The target is 5-formyltetrahydrofolate cyclo-ligase from Bacteroidales: MIPFTKQAIRQLTKLKVLALSSFERIEKEITIFAQLEQLQEFKEAKHILCYWALPDEVNTSMLIRTWEKEKKIYLPVVKNTELVIKPYSSSKELQQGVFAIQEPRTDSEVSLSDIDLIIVPGVAFDELGHRLGRGKGYYDRLLQHTTTTKIALAYSEQIYESIPTELHDIKMDIVVSA

The starting design is a 67-residue minibinder: KSLKDYFTEEILKEVENFPDFGLKDLLEILKKIIKKIKDPKIAKRKIKILLDIYVDLKAEKIKKKKQ

Co-folded model of the target and the binder:
Amino acid sequence: MIPFTKQAIRQLTKLKVLALSSFERIEKEITIFAQLEQLQEFKEAKHILCYWALPDEVNTSMLIRTWEKEKKIYLPVVKNTELVIKPYSSSKELQQGVFAIQEPRTDSEVSLSDIDLIIVPGVAFDELGHRLGRGKGYYDRLLQHTTTTKIALAYSEQIYESIPTELHDIKMDIVVSA
Amino acid sequence: KSLKDYFTEEILKEVENFPDFGLKDLLEILKKIIKKIKDPKIAKRKIKILLDIYVDLKAEKIKKKKQ
């Protein structure tokens, strides 16, 4: 297999995801979330670090709204060059943050050690659990020292046989796709 | 419960006029939720969220036309 560059994969995958219709995305999301919700790792988790999706990511709003009353949901917030973790209570308490990412308004931060499960966004993934991000390294730095379970959600358009990796790139424990 | 328990006739008529995500598409997704989600409480919650998403998409389309 001739490998694509990281930038080529980012551009190709973005085009593929943005070409999906609202119907296709919602249908895929229902399947993805149903699979995630059957996993013991999800059932047992009480404190979940999720993400609020960008337009070219699996849209997690239904997942978050489905579980927000029974699980403690947290979202990442860009602070300087790092991600901090803030509690989420409802979408009405979100504001637009760095890179137009929605973030909780609260000043409260929590340690990653308080998190039972991490739902991780990405541009692309491969069949071995490797993850390609947007190139800023935020999740790689956040997650480099944790053993907390990491689950990626992906449309099938984001899955490749292999992607370029660097020695210290984080791996997902599970990739749920449809 | 049947799909009709979740809609009024007026909502169903408005759904038919949105070409990207129409009533047929909505009904297919509702069927998928009911089939795949065994816990009725969770299925009902997802159905309500789906309807909210659909209403928001309609509202955004109306706002864009006014601009």
């Amino acid at each position: 297999m001739i490998p694509f560059t990281k930038q080529a994969i980012r551009q190709l995958t973005k085009l593929k995801v943005l070409a999906l219709s609202s119907f296709e995305r919602i249908e895929k999301e229902i399947t993805i979330f149903a699979q995630l919700e059957q996993l013991q790792e999800f059932k047992e988790a009480k404190h979940i670090l999720c993400y609020w999706a960008l337009p070219d990511e699996v849209n997690t709003s239904m997942l978050i709204r489905t579980w927000e009353k029974e699980k403690k949901i947290y979202l990442p917030v860009v602070k300087n060059t790092e991600l901090v973790i803030k509690p989420y209570s409802s979408s009405k308490e979100l504001q637009q943050g760095v890179f137009a990412i929605q973030e909780p308004r609260t000043d409260s931060e929590v340690s990653l050690s308080d998190i039972d499960l991490i739902i991780v966004p990405g541009v692309a993934f491969d069949e071995l659990g490797h993850r390609l991000g947007r190139g800023k390294g935020y999740y790689d730095r956040l997650l480099q020292h944790t053993t907390t379970t990491k689950i990626a959600l992906a449309y099938s358009e984001q899955i490749y046989e292999s992607i370029p990796t660097e020695l210290h790139d984080i791996k997902m424990d599970i990739v749920v796709s449809a | 419960k049947s799909l009709k328990d979740y809609f009024t006739e007026e909502i169903l008529k408005e759904v038919e006029n949105f070409p990207d995500f129409g009533l047929k598409d909505l009904l297919e997704i509702l069927k998928k939720i009911i089939k795949k989600i065994k816990d009725p409480k969770i299925a009902k919650r997802k159905i309500k969220i789906l309807l909210d998403i659909y209403v928001d998409l309609k509202a955004e389309k109306i706002k864009k036309k006014k601009q």

The site is mostly helical. The binder's second helix lies against target Phe23, Ile26, Glu27, Ile30, Thr31 and Ala34. Its third helix meets target Glu37, Met62, Arg65, Thr66 and Trp67, along with Glu70 in a loop. Every structure and outcome here is a computed prediction, untested by experiment. Each mutant is compared with the parent, meaning the best design so far.

## Mutant 1: I49M

Following I49M, the complex is predicted to be far less stable. Binder Ile49, in the third helix, rests against target Met62, Arg65 and Thr66. The mutant cannot be placed reliably, so its contacts are unknown. Methionine is also hydrophobic, but may be too long for this spot.

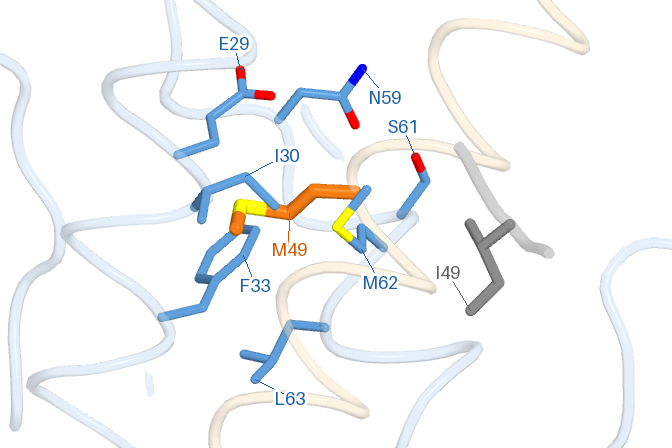
I49M overlaid on the parent's pose, with the old side chain gray, the new one orange, and target residues including Phe33 and Met62 blue. These views use one predicted model apiece and draw its polar contacts as dashes; a bond that most other predictions lack is treated as absent in the text.

## Mutant 2: K36L

K36L produces much tighter predicted binding. Binder Lys36, in the second helix, lies against target Thr31 and Ala34 without a charged partner. Leucine keeps the Ala34 contact and probably covers that small nonpolar surface without the cost of drawing a charge out of water. This mutant becomes the parent.

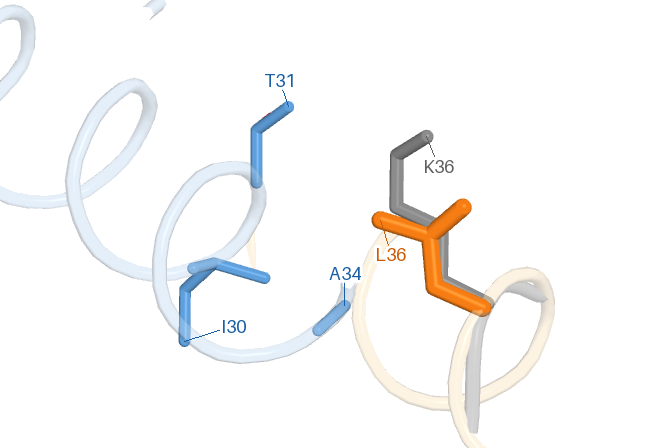
K36L with target Ile30, Thr31 and Ala34.

## Mutant 3: L36Y

Once L36Y is made, the modelled interaction is badly undermined. Like leucine, tyrosine touches target Ala34, so the contacts alone do not explain the drop. Its broad ring may fit less well.

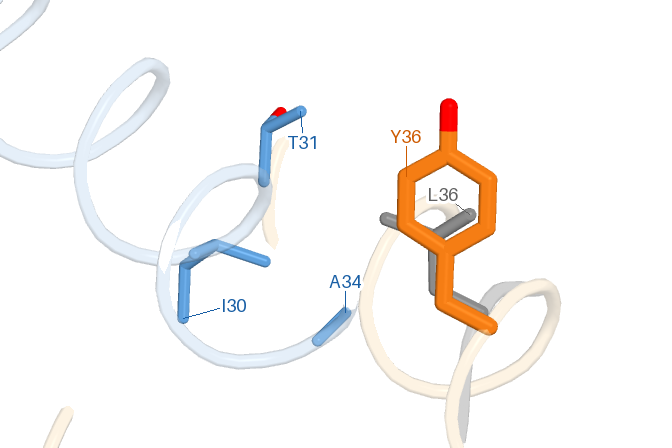
L36Y with target Ile30, Thr31 and Ala34.

## Mutant 4: R45T+K46T

For R45T+K46T, the predicted call is far worse. In the third helix, binder Arg45 forms a salt bridge with target Glu70 and a hydrogen bond to the Thr66 backbone, while binder Lys46 pairs with target Glu37. Both also lean on Thr66. The mutant has no trustworthy pose. Short, neutral threonines cannot form those salt bridges, though neither mutation can be singled out.

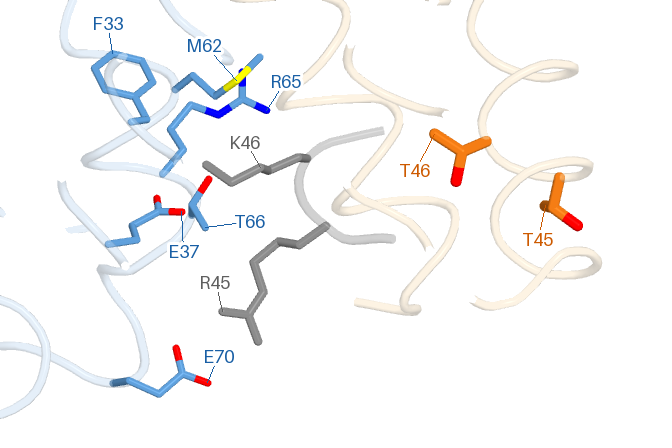
R45T+K46T overlaid on the parent's pose, with target Glu37, Thr66 and Glu70.

## Mutant 5: I29R+I49Q

Following I29R+I49Q, the computed complex is much less stable. Binder Ile29, in the second helix, sits on target Phe23 and Ile26, and binder Ile49 contacts target Met62, Arg65 and Thr66. The mutant's placement is uncertain. Both replacements bring polar groups to largely nonpolar contacts, and either could be responsible.

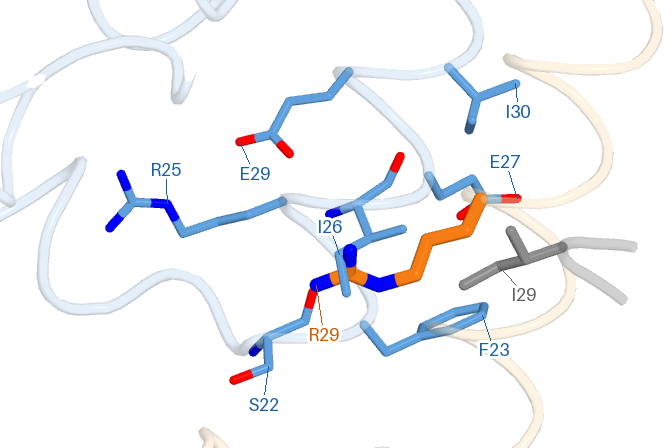
I29R overlaid on the parent's pose, with target Phe23, Ile26 and Glu27.

## Mutant 6: D52G

D52G gives predicted binding about equivalent to the parent's. Glycine removes the third helix's salt bridge to target Arg65, and binder Ile49 loses touch with target Thr66. That charge pair seems dispensable, perhaps because water competes for it. As with every tie, the parent stays.

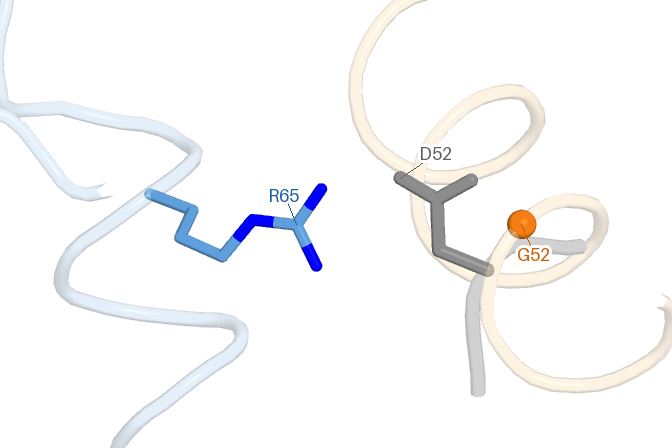
D52G with target Arg65.

## Mutant 7: L36A

Once L36A is made, the predicted interaction is greatly weakened. Where leucine sits firmly on target Ala34, alanine only grazes Ala34 and Gln38. Together with the tyrosine result, this suggests that position 36 needs the right size as well as nonpolar character.

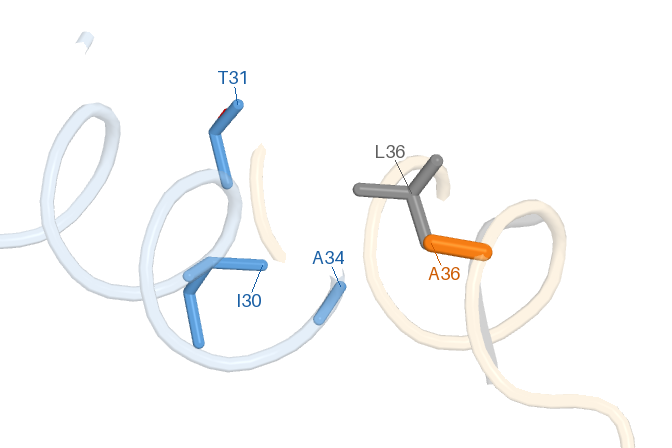
L36A with target Ile30, Thr31 and Ala34.

## Mutant 8: R45H+K46Y

For R45H+K46Y, the computed call is no real difference. Binder His45 still touches target Thr66 but lacks arginine's backbone hydrogen bond and Glu70 salt bridge. Binder Tyr46 swaps the salt bridge with target Glu37 for a hydrogen bond, and spreads across target Ile30, Phe33, Glu37, Met62 and Thr66. Binder Leu50 and Ile53 also settle against target Ile26 and Met62, respectively. The added packing may offset the lost charge pairs.

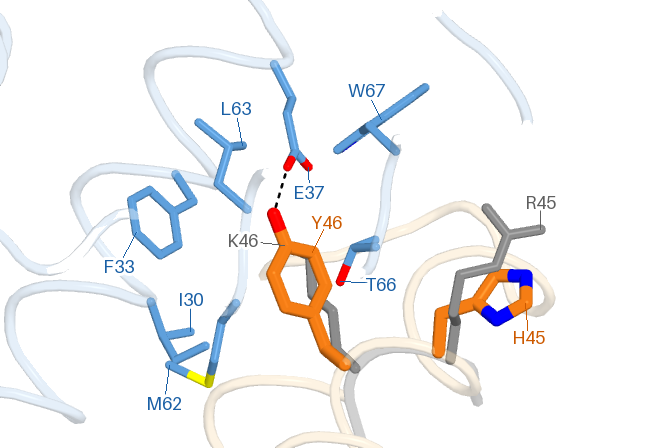
R45H+K46Y with target Ile30, Phe33, Glu37, Met62 and Thr66.

## Mutant 9: D20T+F21V

Following D20T+F21V, the modelled complex is about equally stable. Both positions lie in a binder loop. Neither Asp20 nor Thr20 holds a lasting contact, and Val21 gives up phenylalanine's packing against target Phe23 and Ile26. The loop appears to contribute little.

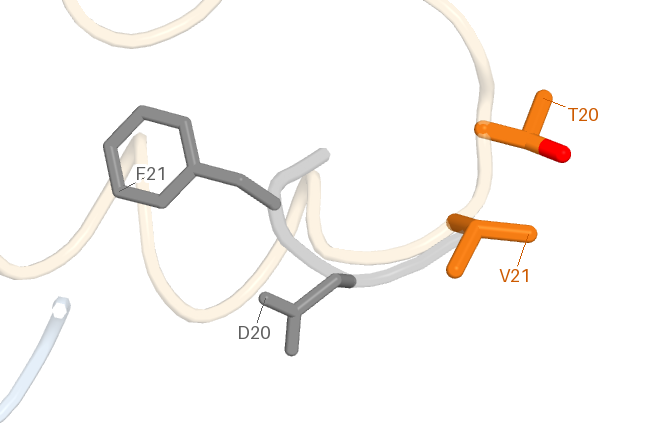
D20T+F21V with the parent overlaid on the new pose, and no target residue near enough to draw.

## Mutant 10: D20N+L50E

D20N+L50E produces much looser predicted binding. Binder position 20 again has no consistent partner. Binder Leu50, in the third helix, only brushes target Ile26 and Met62, whereas Glu50 presses on Met62. Binder Ile29 gains target Ile30, but the Ile49 contact with target Thr66 and the Asp52 bridge to target Arg65 disappear. A charge on nonpolar surface is the likelier culprit, although it is not tested alone.

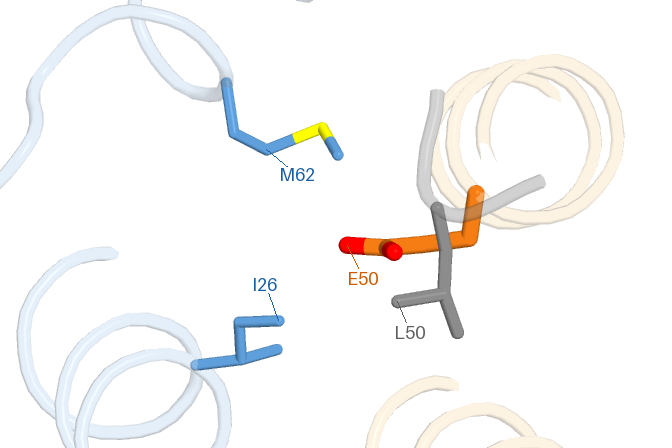
L50E with target Ile26 and Met62.

## Mutant 11: L36F+R45H

Once L36F+R45H is made, the computed interaction is severely undermined, and no reliable pose emerges. Phenylalanine replaces the leucine on target Ala34 with a ring, while histidine replaces the arginine that reaches target Thr66 and Glu70. Either change could account for the result.

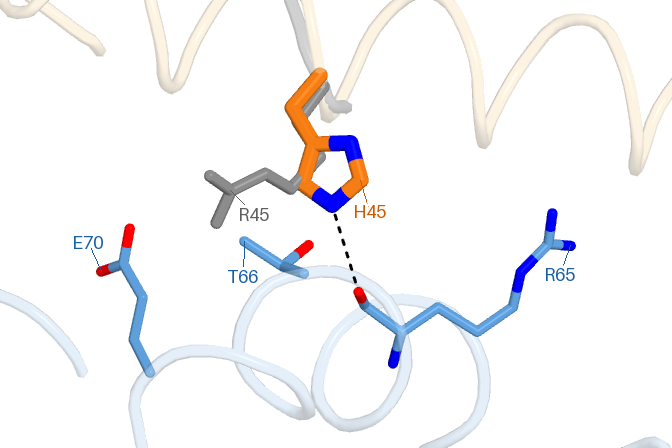
R45H with target Arg65, Thr66 and Glu70.

## Mutant 12: K32L+I49A

For K32L+I49A, the predicted call is worse. In the second helix, binder Leu32 keeps lysine's packing on target Glu27 and Ile30, but loses its Glu27 salt bridge and Thr31 hydrogen bond. Binder Ala49 retains target Met62 and Arg65 but lets go of Thr66. New packing by binder Arg45 on target Glu70 and binder Leu50 on target Met62 apparently falls short of compensating.

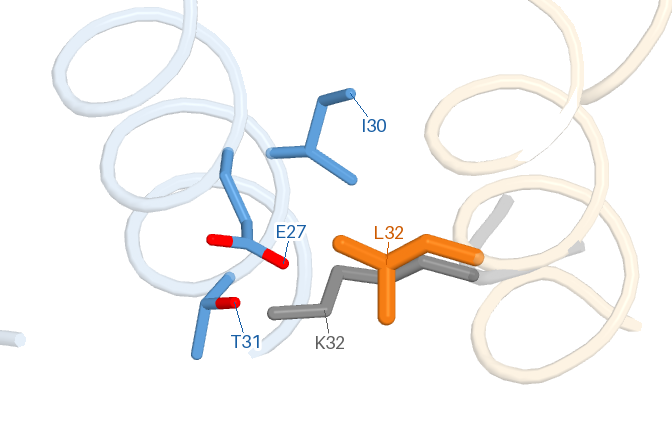
K32L with target Glu27, Ile30 and Thr31.

## Mutant 13: L36I+I49P

Following L36I+I49P, the complex is predicted to be about as stable as before. Binder Ile36 keeps target Ala34 and adds Ile30, while binder Pro49 keeps target Met62 and Arg65 but loses Thr66. Binder Lys32 gains a hydrogen bond to the target Glu27 backbone, and binder Lys46 reaches target Met62. Against that, binder Arg45 loses its salt bridge and binder Lys48 approaches the like-charged target Arg65. Proline usually strains a helix, so this tie may conceal opposing effects.

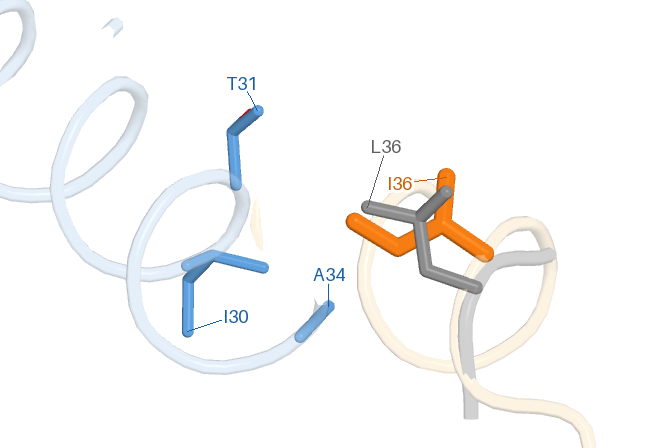
L36I with target Ile30, Thr31 and Ala34.

## Mutant 14: K46M

K46M gives roughly equivalent predicted binding. Methionine forfeits the salt bridge with target Glu37, keeps Thr66 and adds Ile30 and Met62. Binder Ile37 now touches target Glu37, and binder Leu50 meets target Ile26. Nonpolar packing seems able to substitute for the charge pair here.

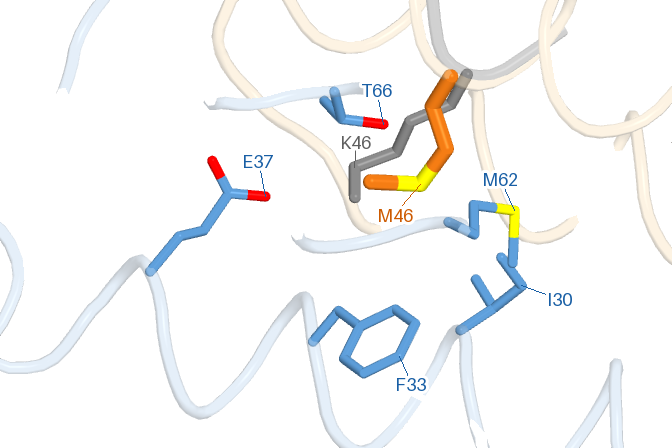
K46M with target Ile30, Glu37, Met62 and Thr66.

## Mutant 15: R45H

Once R45H is made alone, the modelled interaction is much weaker. Histidine stays against target Thr66, but loses the Glu70 salt bridge and hydrogen-bonds to the backbone of Arg65 instead of Thr66. Binder Leu50 gains target Met62. Arginine's reach and charge probably both matter. The result also suggests that K46Y compensates in mutant 8, and means mutant 11 cannot be blamed on phenylalanine.

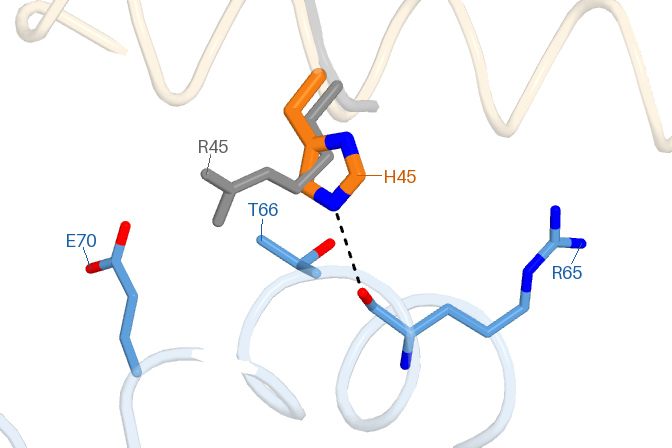
R45H with target Arg65, Thr66 and Glu70.

## Mutant 16: E28K+K32L

For E28K+K32L, the predicted call is better. Binder Glu28, in the second helix, hardly reaches target Phe23, whereas Lys28 lies against target Glu27 and forms a salt bridge with it. Binder Leu32 again packs on target Glu27 and Ile30 without lysine's polar bonds. The pair plausibly divides the work, with one residue supplying charge and the other nonpolar cover, although neither is tested alone. Both mutations are kept.

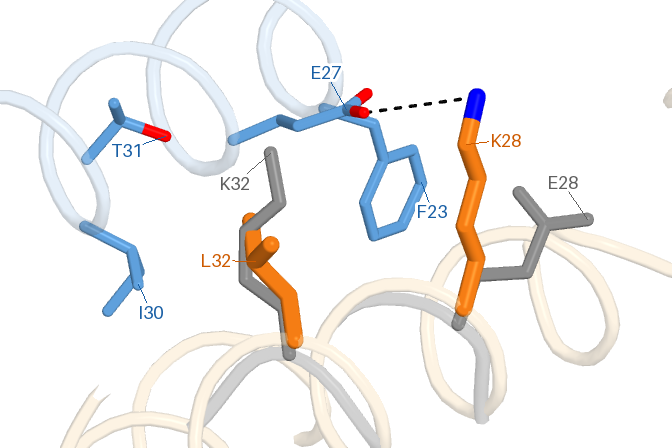
E28K+K32L with target Phe23, Glu27, Ile30 and Thr31.

## What the target wants

The best design carries E28K+K32L+K36L and is predicted to bind far better than the starting design: KSLKDYFTEEILKEVENFPDFGLKDLLKILKLIIKLIKDPKIAKRKIKILLDIYVDLKAEKIKKKKQ

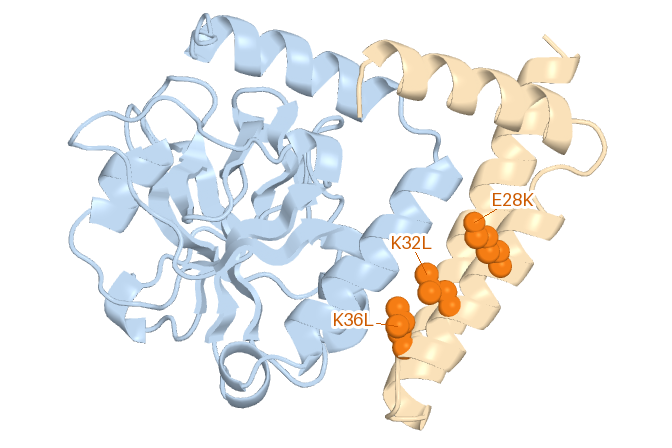
The final complex, with the target pale blue, the binder pale orange and the mutated side chains as orange spheres.

The predictions favor a nonpolar face on the binder's second helix, with Ile29, Leu32, Ile33 and Leu36 covering the target from Phe23 to Ala34. Position 36 does best with a medium-sized aliphatic side chain, and poorly with lysine, alanine or tyrosine. A positive residue alongside, Lys28 in the final design, complements target Glu27.

On the third helix, the predictions favor Arg45 for target Thr66 and Glu70, and Ile49 for target Met62 and Arg65. Position 46 accepts lysine for target Glu37, or a large side chain that reaches target Ile30 and Met62. Binder Asp52 and loop positions 20 and 21 appear less important.

The predictions argue against methionine at 49 and an uncompensated histidine at 45. Less certainly, since the evidence comes from double mutants, they disfavor threonines at 45 and 46, and polar or charged residues at 29, 49 and 50.